Client: The target is a DUF4426 domain-containing protein from Alteromonadaceae.

Its sequence: MFKKLFCVLSFCLLFLSANTFAEQKKTLGPWEVHYIAFGTTFLQPEIARANNIVRSKSNALINISVLDRRTKEAQSVEISGRARNLLGNNKPLEFKEVKEGKAIYYLAVLNHDDKETYRFDIDIKQGNNTQKLQFQQLMYENED

The starting minibinder: MTYEGVTIQLIERNGDDYIVSAQTMPGMAIYNVDEDGELELQLVLGAEEEDFEDYFDEIREFVAALRAQ

Here is the predicted structure of the unmutated complex.
């Protein structure tokens, strides 16, 4: 009796302590898609300038990278999307492809208000394969 | 924190992971650092990924110090 109860409790404890996966990586069809969003003031001025990024407390950089799920090789894709705040305002995202060696990134700048939550809806296409990446991010105005 | 011309900063926490930037002149990299100290490259600009391998121990130490707070 105690042994069975302990196994049930341990099983439930494992479910309760199941990792809250960082929502920075999703498997979407044949791809592993990585995404992060961070304030543009984290970039040193020279780096931001070299990449035509305007540093501002109200600008976030959205980075998407698409890898083949099996080989982890970076993929060139067609990418488009938007960010919607909780009030329903839609902001289109203009992604630019950046290649660094074998790596491929898709960068967009989002202008936002302090402590504003955005829901991202991003379409990723390569040939006949189309996938949708969706995530949510709380934005902060970071001081310089 | 600055070590030998690299500046390491916390961007955010994401669950049990830490997202940190490592910036040198003129390049930068962003890493996700998990509970085991494993690094996963998220972004590299103005440099090649291999240019940041020499800083992995400093990145891990930075995160370890944050976890100890």
């Amino acid at each position: 009796m105690f042994k069975k109860l302990f196994c049930v409790l341990s099983f439930c404890l494992l479910f309760l302590s199941a990792n809250t996966f960082a929502e920075q990586k999703k498997t979407l069809g044949p791809w592993e898609v990585h995404y992060i969003a961070f304030g543009t003031t984290f970039l040193q001025p020279e780096i931001a300038r070299a990449n035509n990024i305007v540093r501002s407390k109200s600008n976030a950089l959205i980075n998407i990278s698409v890898l083949d799920r099996r080989t982890k090789e970076a993929q060139s894709v067609e990418i488009s999307g938007r960010a919607r705040n909780l009030l329903g305002n839609n902001k289109p995202l203009e992604f630019k492809e950046v290649k660094e060696g074998k790596a491929i990134y898709y960068l967009a700048v989002l202008n936002h208000d302090d402590k504003e939550t955005y829901r991202f809806d991003i379409d990723i296409k390569q040939g006949n394969n189309t996938q949708k990446l969706q995530f949510q991010q709380l934005m902060y105005e970071n001081e310089d | 924190m600055t070590y030998e011309g690299v500046t390491i900063q916390l961007i955010e926490r994401n669950g049990d992971d830490y997202i940190v930037s490592a910036q040198t002149m003129p390049g930068m990299a962003i890493y996700n650092v998990d509970e085991d100290g494993e690094l996963e490259l998220q972004l590299v600009l103005g440099a090649e990924e291999e240019d940041f391998e020499d800083y992995f121990d400093e990145i891990r130490e930075f995160v370890a110090a944050l976890r100890a707070q």

Consultant: Every structure and binding effect here is inferred by computation, and none is measured.

Client: The first step is Q42E, in the binder's fourth strand. Is it expected to keep, gain or lose binding?

Consultant: Likely to lose binding, and heavily. Binder Q42 makes a backbone hydrogen bond to target N63, while the variant has no reliable placement. Glutamate could make the same backbone bond, so I suspect its charge is unwelcome. The starting design remains the running best.

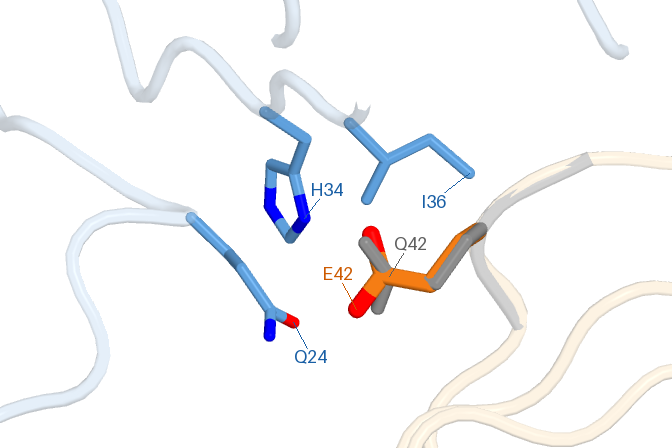
Q42E overlaid on the earlier pose near target Q24, H34 and I36, with the old side chain gray, the new one orange and target residues blue. Each close-up shows one of several predicted models, with close polar atoms joined by dashes; the text follows the consensus of the predictions, so the two can differ.

Client: Does V44L, in the same strand, tend to improve or spoil binding?

Consultant: It seems to do neither in the predictions. Leucine keeps valine's backbone hydrogen bond and packing with target Y105, and also reaches target E100. There appears to be room for a larger hydrophobic group but no reward, so V44 stays.

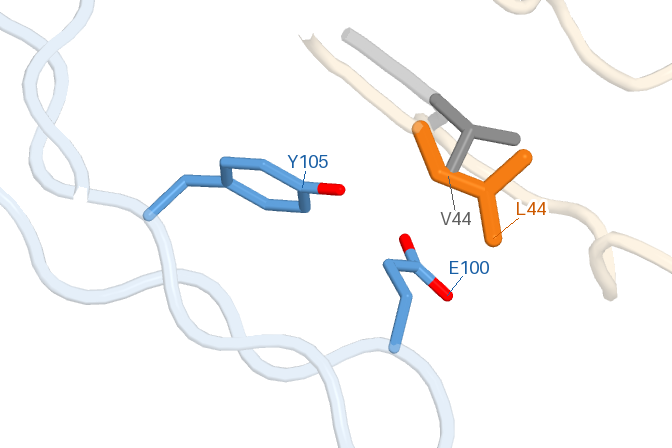
V44L beside target E100 and Y105.

Client: Is the effect of I19K, in the second strand, together with Q42R positive, negative or null?

Consultant: Strongly negative for predicted affinity. Binder I19 rests against target Q24 and I36, and binder Q42 bonds to target N63, but the variant cannot be placed with confidence. A charge may suit the hydrophobic I36 poorly, though either substitution could be responsible. Neither is kept.

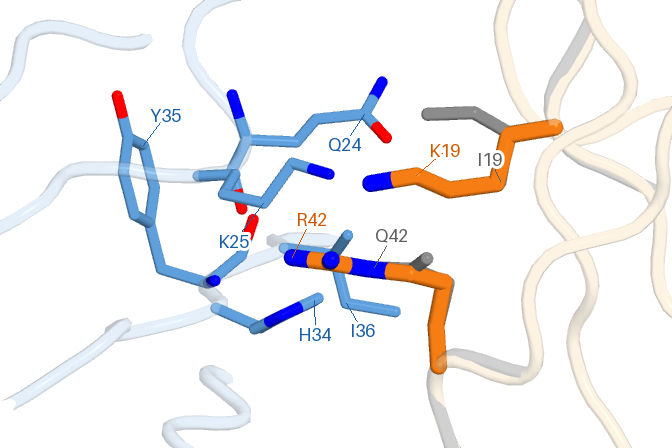
Q42R and I19K overlaid on the earlier pose near target Q24, K25, H34 and I36.

Client: Does the loop substitution E48T gain or lose affinity compared with the running best?

Consultant: It gains predicted affinity and is carried forward. The glutamate has no lasting contact, and threonine only grazes target G101, so the contacts do not explain the gain.

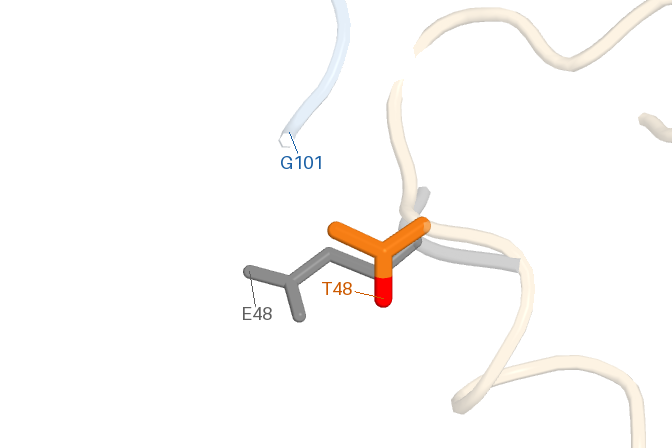
E48T beside target G101.

Client: Would you label E12R with S21V, in the first and second strands, a gain, a loss or neutral?

Consultant: A predicted gain, and both join the running best. Binder E12 only brushes target Q24 and Q137, whereas arginine donates a hydrogen bond to the backbone of target A37. Valine lightly meets target F42, where serine had no stable contact, and binder I19 settles against target Q24. The new bond is a plausible cause, but the two substitutions are not tested apart.

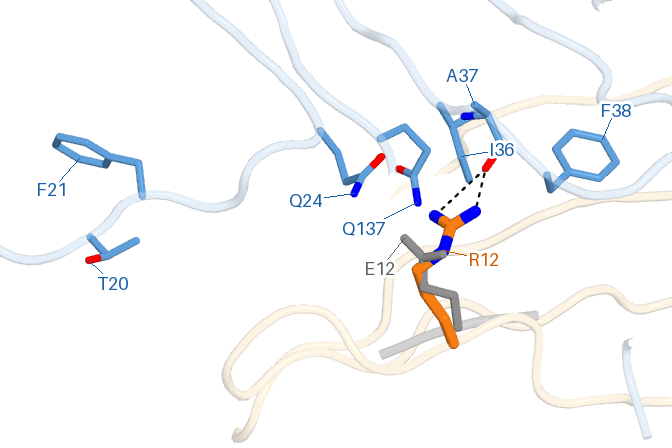
E12R with target Q24, A37, F38 and Q137.

Client: Is I11T with L41M, in the first and fourth strands, expected to keep, gain or lose binding?

Consultant: Likely to lose a great deal, so both are dropped. Threonine still lies against target F38 and F42, and methionine, like leucine, only skims target Y105. Binder I19 loses target Q24, while binder N14 and L45 gain contacts. That hardly explains so large a loss, though a smaller, polar side chain may be a poor partner for two aromatic rings.

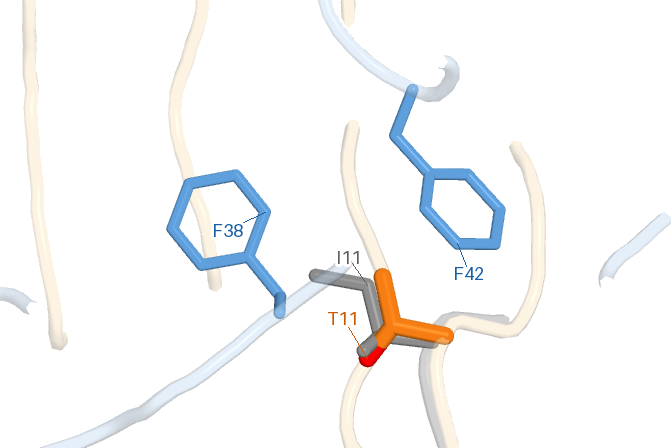
I11T beside target F38 and F42.

Client: Does Q23Y, in the second strand, tend to improve or spoil binding?

Consultant: It tends to improve modelled binding, and it is kept. Glutamine hydrogen-bonds to the backbone of target F42 and Q44 and touches target L43, Q44 and I47. Tyrosine retains the F42 bond and lies against F42 and Q44. Binder L45 also gains target I47, while binder I19 and M25 lose target Q24 and E46, respectively. Aromatic packing on target F42 may outweigh what is given up.

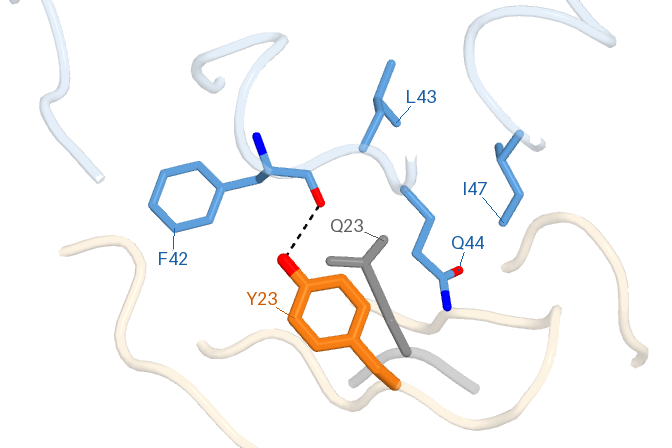
Q23Y with target F42, L43, Q44 and I47.

Client: Is the effect of V44P on affinity positive, negative or null?

Consultant: Predicted to be sharply negative, with no dependable bound arrangement. Valine both packs against target Y105 and bonds to it through the backbone. Proline lacks an amide hydrogen and fits strands badly, so it probably disrupts that pairing. V44 stays.

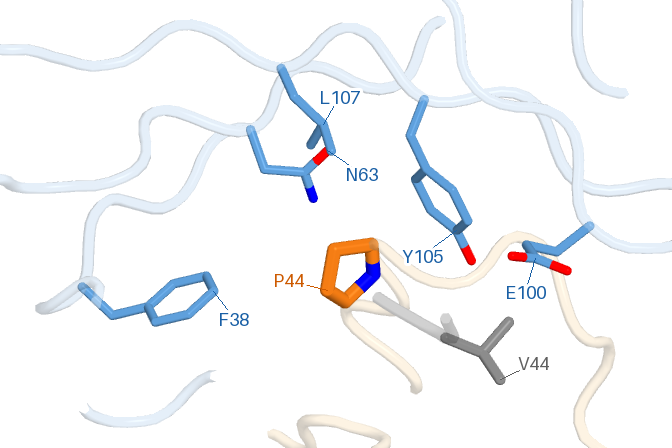
V44P overlaid on the earlier pose near target N63, E100 and Y105.

Client: Does L10E with E40S, in the first and fourth strands, gain or lose affinity?

Consultant: Neither; computed affinity is about the same, and the running best is unchanged. Binder position 10 only grazes target F42 either way. Serine gives up E40's salt bridge to target K25 and most of its contact with target H34, while binder R12 and N14 gain hydrogen bonds to target Q137 and A22. The salt bridge seems dispensable, unless the other changes offset its loss.

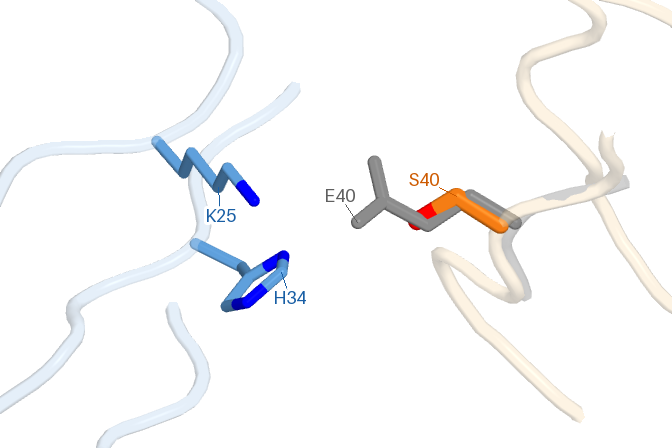
E40S beside target K25 and H34.

Client: How would you label G27T, in the third strand: gain, loss or neutral?

Consultant: A large predicted loss, so glycine stays. It sits just within reach of target Q44 and I47, and the threonine variant finds no convincing fit. A branched side chain may crowd this spot or strain the binder's backbone, but the contacts cannot tell us which.

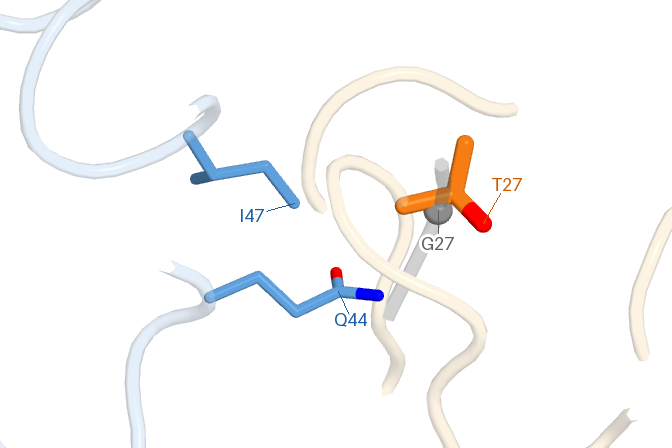
G27T overlaid on the earlier pose near target Q44 and I47.

Client: Should I expect G15E, in a loop, with Q42M to keep, gain or lose binding?

Consultant: Expect it to lose a lot, and neither is kept. Binder G15 has no regular target partner, while binder Q42 now leans on target I36 besides bonding to target N63. The variant has no trustworthy placement. Methionine is uncharged, so glutamine's polar amide may matter in itself, although losing the loop glycine could also be to blame.

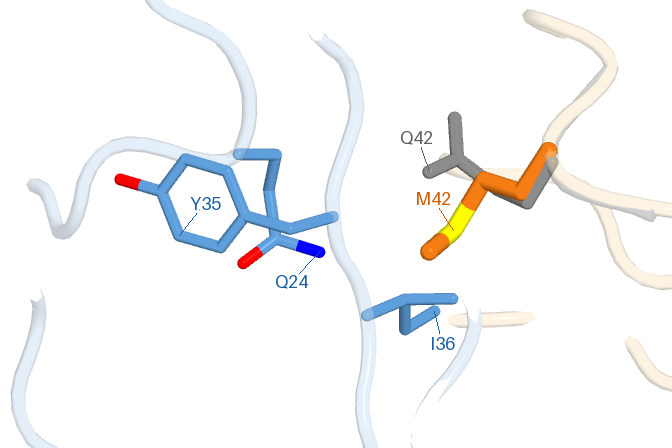
Q42M overlaid on the earlier pose near target Q24, Y35 and I36.

Client: Does Y23W tend to improve or spoil binding?

Consultant: It tends to spoil predicted binding badly. Tryptophan touches target F42, L43, Q44 and I47 but lacks tyrosine's hydrogen bond to the F42 backbone. The binder shifts, so that its I19 and Q42 leave target I36 and its M28 leaves target L43. The bulkier ring apparently gains local contact at the expense of the wider fit. Y23 stays.

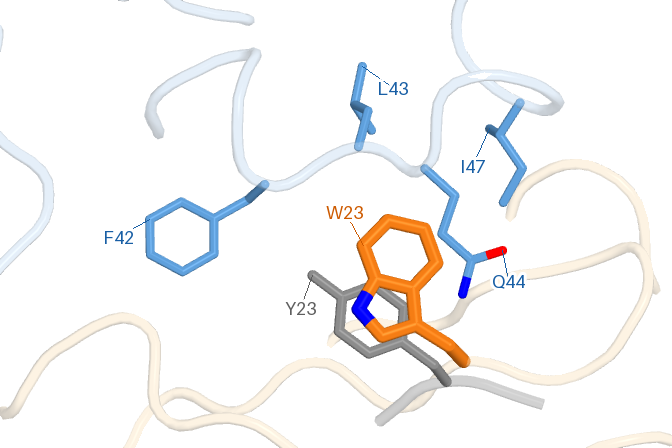
Y23W with target F42, L43, Q44 and I47.

Client: Is the effect of V21I with L43S, in the second and fourth strands, positive, negative or null?

Consultant: Strongly negative, as modelled, and both are discarded. Isoleucine rests on target F42, as valine does by now. Binder L43 nestles against target F38, N63 and Y105, whereas serine offers only a hydrogen bond to N63. Binder Q42 also loses target I36 and N63, though binder I19 regains target Q24. Losing leucine's hydrophobic bulk is the likelier cause, but this step does not isolate it.

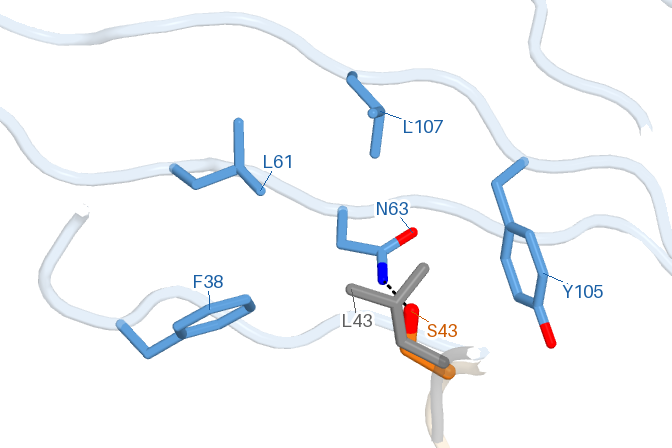
L43S among target F38, L61, N63, Y105 and L107.

Client: Does Q42E gain or lose affinity when made on the current running best?

Consultant: It again loses much of its predicted affinity. Glutamine's contacts with target I36 and N63 give way to no credible complex. The substitutions adopted since the start do not make glutamate tolerable, so Q42 stays.

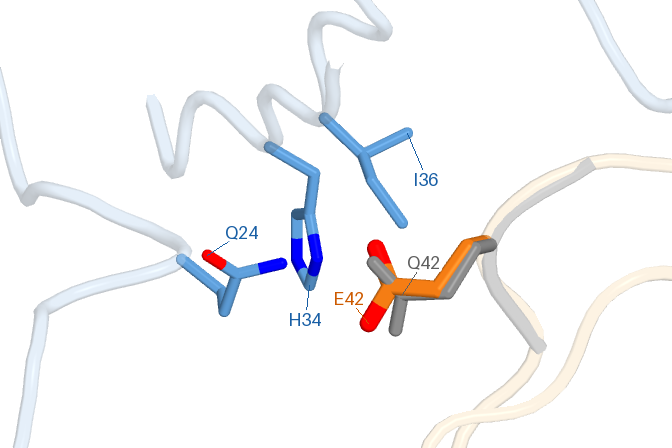
Q42E overlaid on the earlier pose near target Q24, H34 and I36.

Client: Is V44K a gain, a loss or neutral for binding?

Consultant: A large computed loss, so valine remains. Lysine keeps the backbone hydrogen bond to target Y105 but no longer packs against it, and a new bond from binder N14 to target A22 does not compensate. Since leucine is tolerated and proline is not, this position seems to need both hydrophobic packing and an ordinary strand backbone.

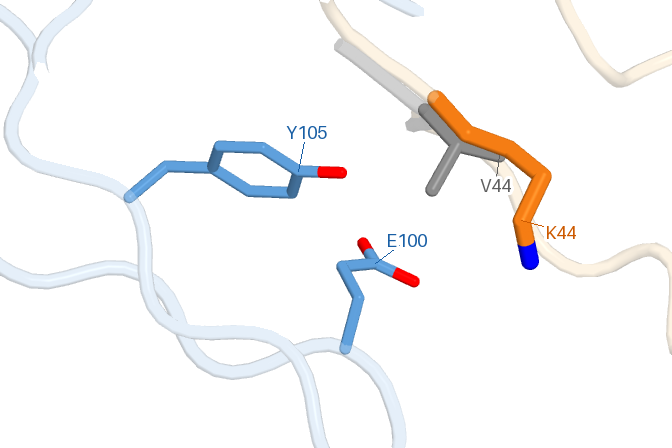
V44K beside target E100 and Y105.

Client: Is Q9R, in the first strand, with P26K, in a loop, expected to keep, gain or lose binding?

Consultant: Likely to gain binding, and both are carried forward. Binder Q9 only brushes target F42, while arginine forms a salt bridge with target D144. Lysine gives up proline's faint contact with target Q44 and I47, and binder N14 gains a hydrogen bond to the backbone of target A22. The charge pairing is an appealing explanation, but P26K may contribute.

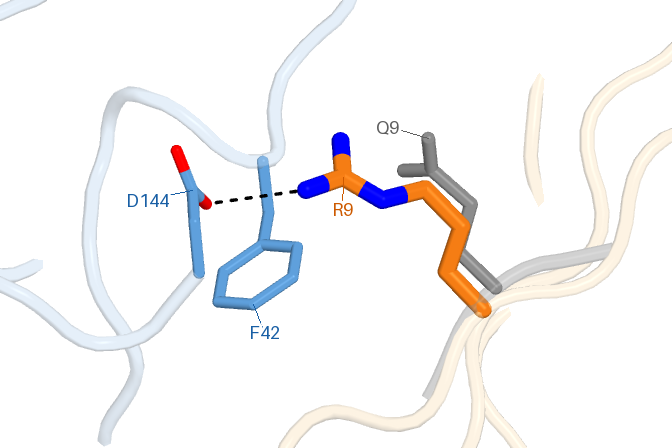
Q9R with target F42 and D144.

Client: Which design is best overall?

Consultant: The one carrying Q9R, E12R, S21V, Q23Y, P26K and E48T. It is predicted to bind far better than the starting design, with a confidently modelled interface.

Its sequence: MTYEGVTIRLIRRNGDDYIVVAYTMKGMAIYNVDEDGELELQLVLGATEEDFEDYFDEIREFVAALRAQ

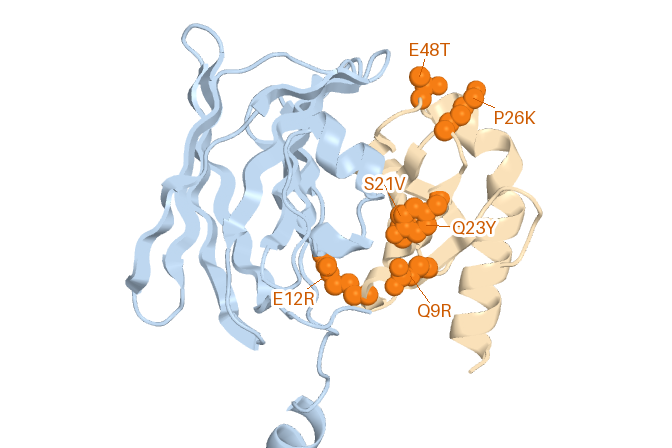
The final complex, with the target pale blue, the binder pale orange and side chains that differ from the start as orange spheres.

Client: What does this target want from a binder?

Consultant: The predictions favor a hydrophobic center, with binder I11, I30 and L43 on target F38, binder I11 also on target F42, and binder I19 on target I36. Beside it, binder Q42, V44 and G46 make backbone hydrogen bonds to target N63, Y105 and E100. Binder position 42 does best as glutamine, 44 as valine or leucine, and 23 as tyrosine, which combines aromatic packing with a hydrogen bond.

Arginines at binder positions 9 and 12 also appear favorable, although each arrives with a second substitution. In the final model they pair with target D144 and E143, and R12 bonds to the backbone of target A37. The salt bridge from binder E40 seems less important.

The predictions disfavor glutamate at binder position 42, proline or lysine at 44, tryptophan at 23 and threonine in place of G27. Less certainly, because the evidence comes from paired substitutions, they also argue against arginine or methionine at 42 and against polar or charged replacements for binder I11, I19 and L43.